# Fitting a nanobody to the charged and oily face of CheW

Oily side chains favor burial, while charged ones need water or a suitable partner. A binder must satisfy both at this site on the chemotaxis protein CheW from a Syntrophomonadaceae bacterium, where strands bearing leucine and phenylalanine run beside acidic loops. All structures and binding outcomes here are computed estimates, untested by experiment.

The target sequence: MDNIQVVAFRLGESTFAVDIMKVKEILKTQPVTKLPVSDLSLLGVIKVRGKIVPVVDSRAKLGIENTDMTDNSRLLLVEKAGTTVGMLVDEVTEVMTINQEQIEKAEDIGVSIENTGCIVGVAKIEDKLMTFLDTDLLL

The starting nanobody: EVQLVESGGGLVQPGGSLRLSCAASGGTISGFAVGWFRQAPGKEREFVAAIDSFLGVTAYADSVKGRFTISADNSKNTAYLQMNSLKPEDTAVYYCAKQYGLRWLDWGQGTLVTVSS

Computed backbone of the complex, before any changes:
């Protein structure tokens, strides 16, 4: 009864998921116009249908070793506080429907959320470990 | 490519304990989730437990929760499966593997655990 759709994606070799209702669209990567800022996770901006969209490196936000973009890299356009932010990910693996009961909340399984405050839960989906993120806390 | 080598299997009586090791080379275990699987004769391979030591997250199959504990020692580049309160139903060849996206890769060759009187 409590099914949700999620976008599963890879950062480094780890698998993450976000609620599809937070994702406005998924784009192939495009050249990013770099900005002279001190925030290492901000890659710069892109233009999408005439609008300027900031691009954030999700790997840097989570402390995952950065690698160069590849043909598999994608931009997840997500909404944050009424604006659109592009989330750079290493690969979008699947859009899937899961039962919310399969998600064990971080506080219920003894995982310290102090290490990564944006982790909201973990699930075993078809024998795979999947870590659920809150994009509002991540971005 | 990562090479994973399991060890620690053996014969144990019901109610006993064993600790399995999954030693990695060619990659750092904190860079990926490590999983343990098992396959009993005549059955399909089944998930047992997984850990991503960088993120501090774990998952277990329902059949082993409360009895098995997965952990990692990054200084030894090794993941462990502590198996307590073993039952004859736990008899299987145990494999470790690396998770890459939604796939399990780089399977080890396995270590046999036999739980019998």
């Amino acid at each position: 009864m409590d099914n949700i759709q999620v976008v599963a994606f890879r950062l480094g070799e780890s698998t993450f998921a976000v609620d599809i209702m937070k994702v406005k669209e998924i784009l192939k990567t495009q050249p990013v116009t770099k900005l002279p800022v001190s925030d290492l996770s901000l890659l710069g901006v892109i233009k999408v249908r005439g609008k300027i969209v900031p691009v954030v490196d999700s790997r840097a936000k989570l402390g995952i070793e950065n690698t160069d973009m590849t043909d598999n890299s994608r931009l997840l356009l997500v909404e944050k506080a009424g604006t659109t932010v592009g989330m750079l990910v290493d690969e979008v693996t699947e859009v899937m429907t899961i039962n919310q009961e399969q998600i064990e909340k971080a506080e219920d399984i003894g995982v310290s959320i102090e290490n990564t405050g944006c982790i909201v839960g973990v699930a075993k989906i078809e024998d795979k470990l999947m870590t659920f993120l809150d994009t509002d806390l991540l971005l | 490519e990562v090479q994973l080598v399991e060890s620690g299997g053996g014969l144990v009586q019901p109610g006993g304990s064993l600790r399995l090791s999954c030693a990695a080379s060619g990659g750092t275990i904190s860079g990926f989730a490590v999983g343990w699987f098992r396959q009993a004769p005549g059955k399909e391979r089944e998930f047992v437990a997984a850990i991503d030591s960088f993120l501090g997250v774990t998952a277990y199959a329902d059949s082993v929760k409360g009895r098995f504990t997965i952990s990692a020692d990054n200084s030894k580049n090794t993941a462990y499966l502590q198996m307590n309160s073993l039952k004859p139903e736990d008899t299987a060849v145990y494999y470790c593997a690396k998770q890459y996206g939604l796939r399990w890769l780089d399977w080890g060759q396995g270590t046999l655990v036999t739980v019998s009187s």

Numbering is sequential along each chain, not by antibody convention. Substitutions are always in the binder, and each round builds on the current lead, initially the starting nanobody.

## Round 1: F54N and W104Y

Together, F54N and W104Y strengthen the predicted interaction, and the pair becomes the current lead. In CDR2, Phe54 rests against the target's Gly63 and Ile64, whereas Asn54 hydrogen-bonds to the backbone of its Leu62. In CDR3, Tyr104 keeps tryptophan's hydrogen bond to the target's Asp127 backbone and adds packing against Asp127 and Lys128. Either substitution could be responsible.

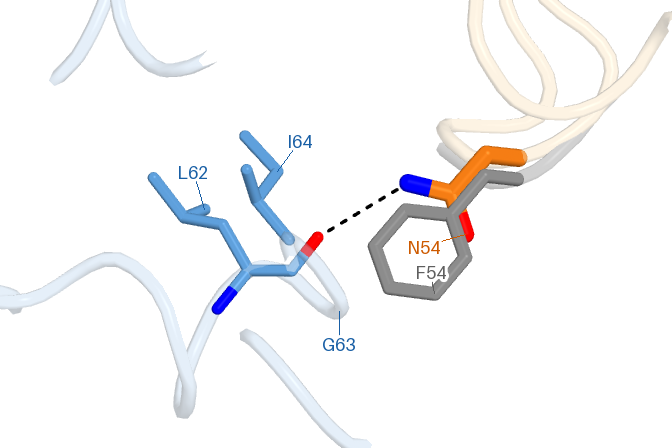
F54N beside the target's Leu62, Gly63 and Ile64, with the old side chain gray, the new one orange and target residues blue. Throughout, dashed lines are the polar contacts of just the one model drawn; the discussion ignores those that don't recur across predictions.

## Round 2: A59D

With A59D, modelled affinity falls below the current lead's. CDR2's Ala59 only grazes the target's Lys124, and aspartate packs against it without forming a salt bridge. The binder's Thr58 gains a backbone hydrogen bond to that lysine, but Phe47 loses contact with it, and Asp52 and Asn54 lose their hydrogen bonds. The substitution seems to unsettle its neighbors.

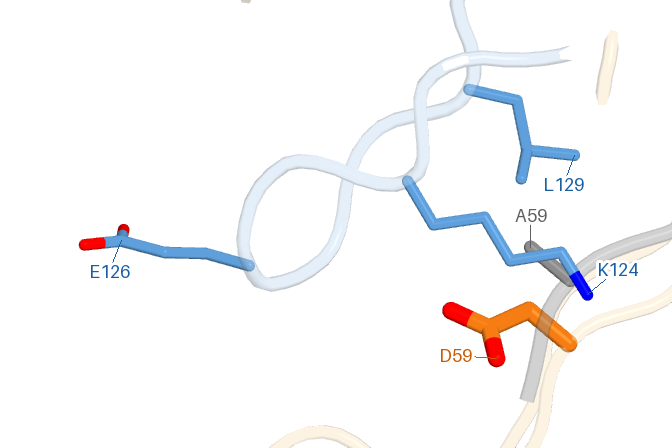
A59D with the target's Lys124, Glu126 and Leu129.

## Round 3: D52I and L102I

The binder carrying D52I and L102I shows a large loss of predicted affinity. It has no reliable pose, so new contacts are unknown. Isoleucine cannot make the hydrogen bond from CDR2's Asp52 to the target's Ser14. It also reshapes CDR3's position 102, where leucine lies against the target's Thr15, Thr93, Glu94 and Lys128.

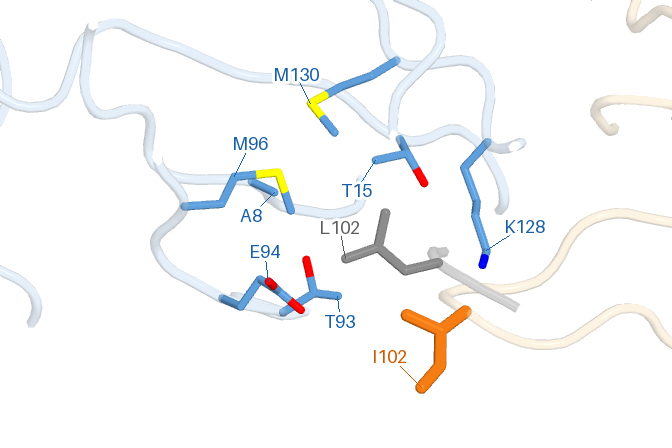
L102I laid onto the earlier pose, near the target's Thr15, Thr93, Glu94 and Lys128.

## Round 4: Y100E and L102V

Y100E and L102V render the binder far less potent in the model, with no trustworthy placement. CDR3's Tyr100 hydrogen-bonds to the target's Arg10 and packs against Arg10 and Glu13. Glutamate might be repelled by Glu13, while valine shortens the reach of position 102. Their effects cannot be separated.

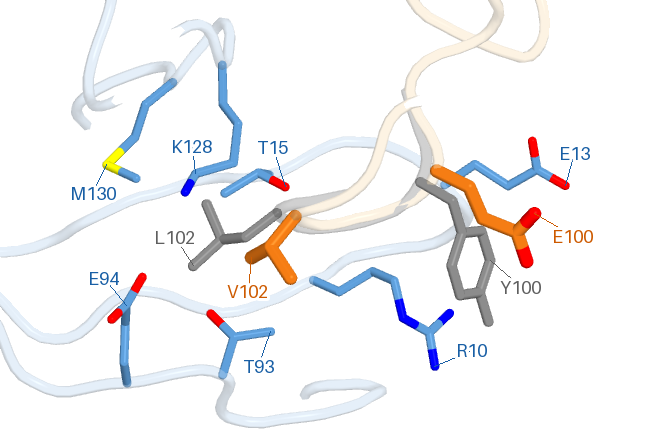
L102V and Y100E with the target's Arg10, Glu13, Thr93 and Lys128.

## Round 5: A50N and L55V

My read on A50N with L55V is a probable loss of predicted affinity. Both CDR2 positions keep their target partners: Leu129 for position 50, Phe16 and Thr131 for position 55. The binder's Asn54 switches from the target's Leu62 to Ser14, and new contacts appear elsewhere. A polar amide and a shorter side chain may simply suit these oily patches less well.

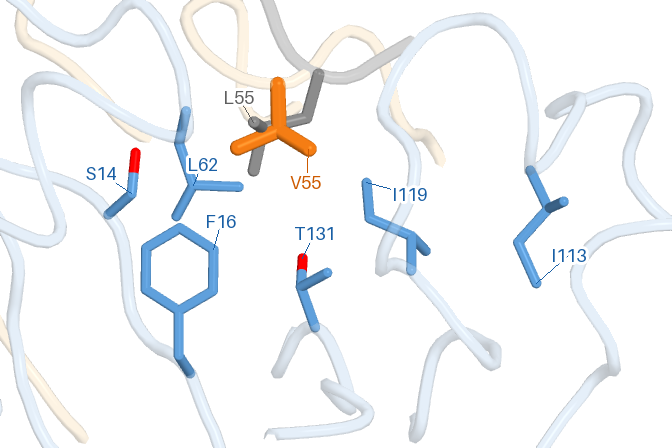
L55V near the target's Phe16, Ile119 and Thr131.

## Round 6: A50W and Q99F

Relative to the current lead, A50W and Q99F make the computed interaction much weaker, and the pose becomes uncertain. The binder's Ala50 and CDR3's Gln99 both touch the target's Leu129, with glutamine also hydrogen-bonding to its backbone. Two bulky rings may crowd this spot, and phenylalanine cannot replace that bond.

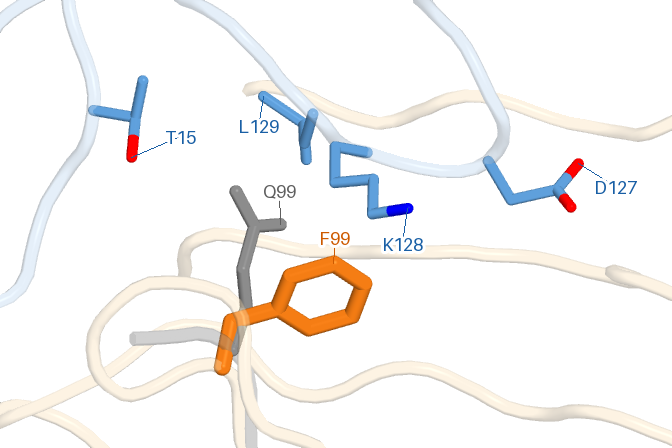
Q99F laid onto the earlier pose, beside the target's Asp127, Lys128 and Leu129.

## Round 7: Y104W

Predicted affinity drops when Y104W restores the original tryptophan. Here both rings hydrogen-bond to the target's Asp127 backbone and pack against Asp127 and Lys128, and the binder's Gly101 even gains a backbone bond. The contacts do not explain the loss, but this isolated reversal supports keeping tyrosine.

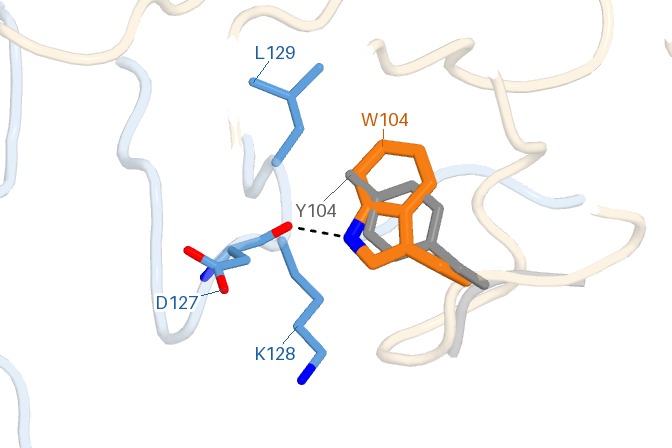
Y104W beside the target's Asp127, Lys128 and Leu129.

## Round 8: G31R

The binder carrying G31R gains predicted affinity and becomes the current lead. CDR1's Gly31 merely brushes the target's Glu13, while arginine reaches its Glu65 and forms a salt bridge. A long, positive side chain suits an acidic loop, which plausibly explains the gain.

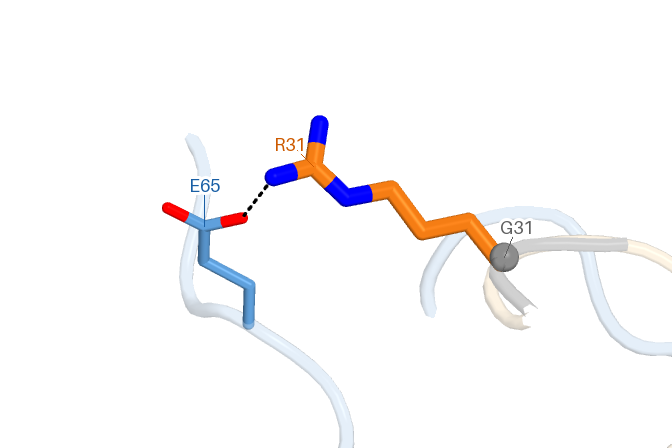
G31R with the target's Glu65.

## Round 9: R31G and N54G

R31G and N54G leave modelled potency about the same, and the current lead stays. The binder gives up its salt bridge to the target's Glu65, its hydrogen bond to Leu62 and its packing on Thr131, while the glycines make only glancing contact. The contacts cannot account for the tie, which suggests that these interactions are dispensable in some settings.

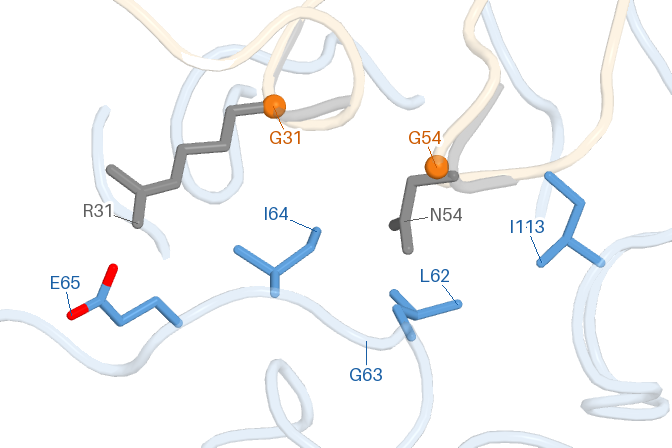
N54G and R31G near the target's Leu62, Ile64 and Glu65.

## Round 10: Y100R

Y100R probably makes no real difference to predicted affinity, and it is not kept. Arginine still packs against the target's Arg10 and Glu13 and adds a salt bridge to Glu13. However, it loses tyrosine's hydrogen bond and brings a positive charge close to Arg10. Attraction and repulsion may cancel.

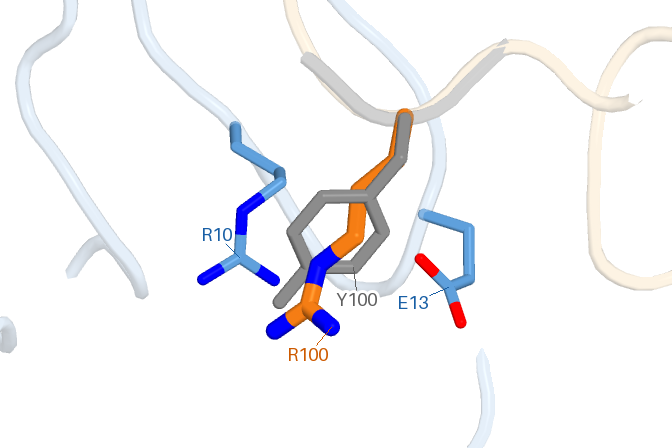
Y100R with the target's Arg10 and Glu13.

## Round 11: R31S and N54S

Against the current lead, R31S and N54S weaken the predicted interaction. The binder's Ser31 skims the target's Glu13 and Ser54 finds no lasting partner, so the bonds to Glu65 and Leu62 disappear. Glycines lose those bonds too without a clear penalty, so the lost contacts cannot be the whole explanation.

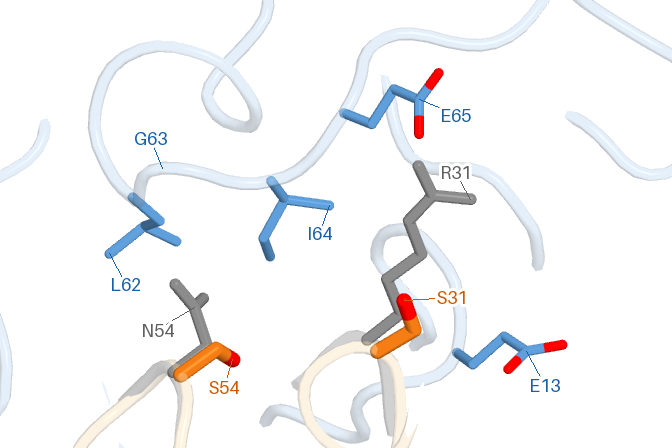
N54S and R31S near the target's Glu13, Leu62 and Glu65.

## Round 12: D52F

Computed affinity declines with D52F. Phenylalanine lies against the target's Ser14 but cannot hydrogen-bond to it as aspartate does. The binder's Arg31, Phe32 and Ala59 gain contacts, while Tyr104 loses its packing on the target's Lys128. Together with round 3, this suggests that position 52 prefers a polar side chain.

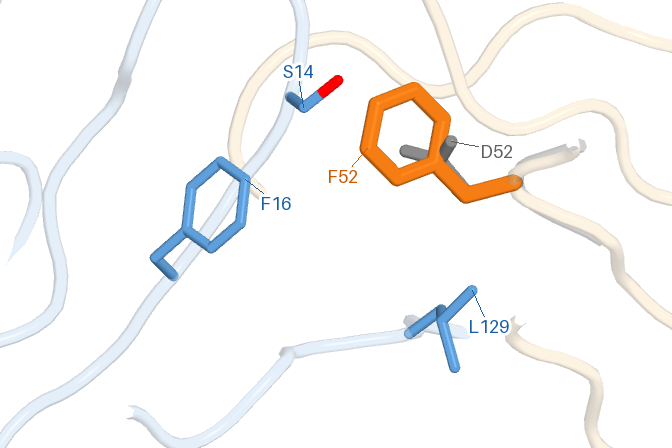
D52F beside the target's Ser14, Phe16 and Leu129.

## Round 13: V57F and K98R

The binder carrying V57F and K98R shows essentially unchanged predicted affinity, so the current lead stands. CDR2's Phe57 adds the target's Ile109 to valine's contact with Val122, and CDR3's Arg98 preserves the salt bridge to Glu13. These and other gains may be offset by losses, including the binder's Asn54 hydrogen bond and the salt bridge from its Lys65 to the target's Glu104.

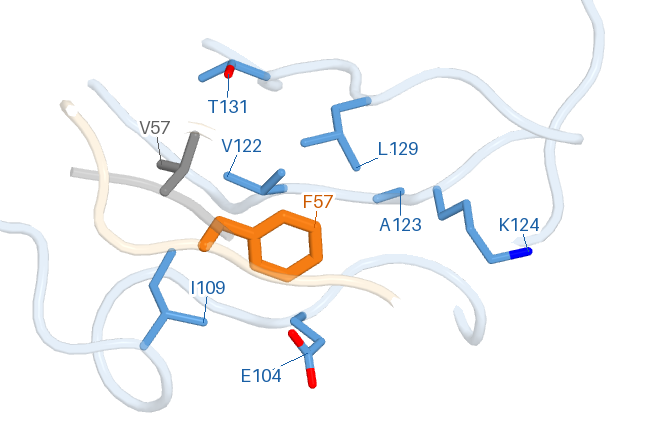
V57F near the target's Ile109, Val122 and Lys124.

## Round 14: L55H and Q99Y

L55H and Q99Y render the binder much less potent by prediction, with no dependable pose. Histidine replaces an oily contact on the target's Phe16 with a polar ring, and tyrosine replaces the glutamine bonded to the target's Leu129 backbone. As in round 6, a ring at position 99 accompanies a large loss, though neither round isolates it.

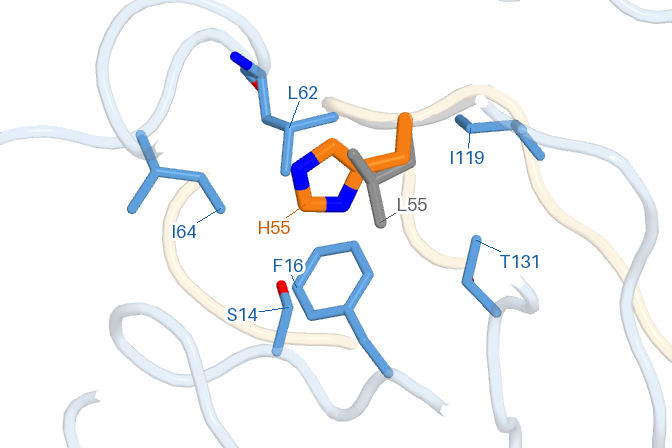
L55H laid onto the earlier pose, near the target's Phe16, Ile119 and Thr131.

## Round 15: L55N and G56S

I read L55N with G56S as a large loss of expected affinity. Asn55 hydrogen-bonds to the target's Thr131 but gives up leucine's packing on Phe16, and the binder's Asn54 shifts from Leu62 to Ser14. Ser56, like glycine, hardly touches the target. Lost oily contact is a plausible cause, although removing glycine could also strain CDR2.

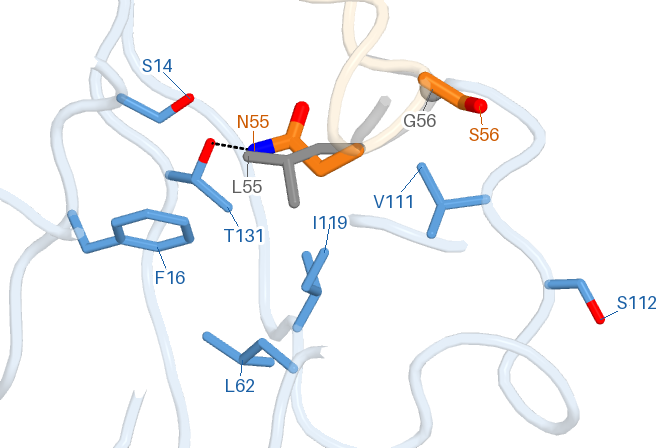
L55N and G56S near the target's Phe16, Val111 and Thr131.

## Round 16: L102Y and L105D

L102Y and L105D make the predicted interaction much stronger, and the pair becomes the current lead. Tyr102 keeps leucine's packing on the target's Thr93 and Lys128, leaves Glu94, and spreads across Met96, Ile125, Glu126 and Met130. It hydrogen-bonds to Glu126 and, through its backbone, to Thr15.

A ring with a polar tip suits such a mixed surface. CDR3's position 105 has no steady target contact before or after, so tyrosine is the likelier contributor, though neither substitution is tested alone.

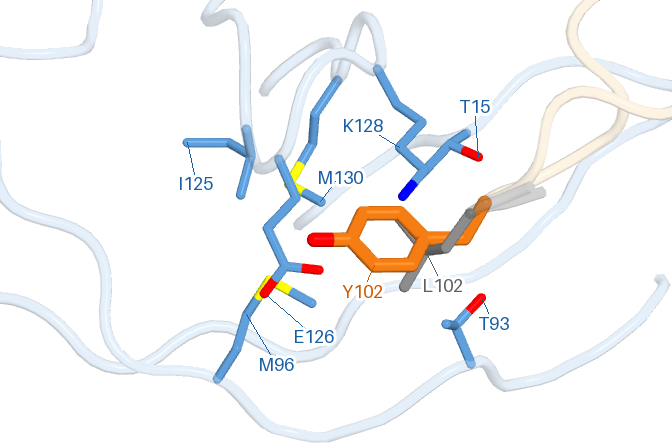
L102Y among the target's Thr93, Met96, Ile125, Glu126, Lys128 and Met130.

## What this target wants

The best design carries G31R, F54N, L102Y, W104Y and L105D. Its interface is modelled with confidence, and its predicted binding is far better than the starting nanobody's.

The final sequence: EVQLVESGGGLVQPGGSLRLSCAASGGTISRFAVGWFRQAPGKEREFVAAIDSNLGVTAYADSVKGRFTISADNSKNTAYLQMNSLKPEDTAVYYCAKQYGYRYDDWGQGTLVTVSS

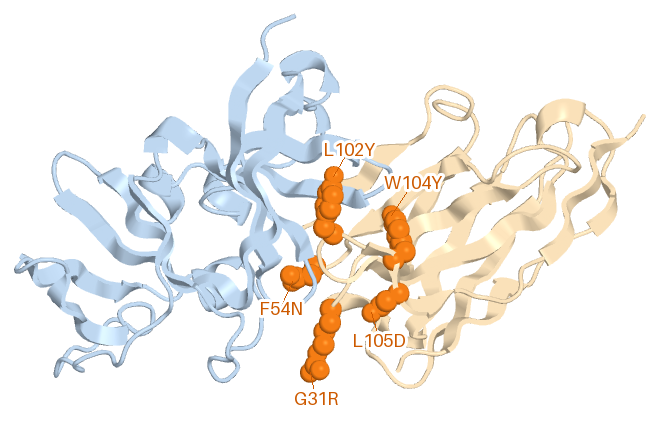
The final complex, with the target pale blue, the binder pale orange and side chains that differ from the start as orange spheres.

In CDR3, the predictions favor Tyr102 across the target's Met96 and Met130, Tyr104 against its Asp127, and Gln99 bonded to its Leu129 backbone. Position 100 accepts tyrosine or arginine, and position 98 keeps a positive charge facing the target's Glu13.

In CDR2, they favor a small Ala50, a polar Asp52 facing the target's Ser14, and an oily Leu55 on its Phe16. The binder's Arg31 and Asn54 supply polar contacts, though a glycine pair does about as well. Framework residues Phe37 and Phe47 pack against the target's Asp127.

The predictions disfavor aspartate at binder position 59, phenylalanine at 52 and tryptophan at 104. On weaker evidence from paired substitutions, they also argue against rings at 99, polar or shorter side chains at 55, and isoleucine or valine at 102.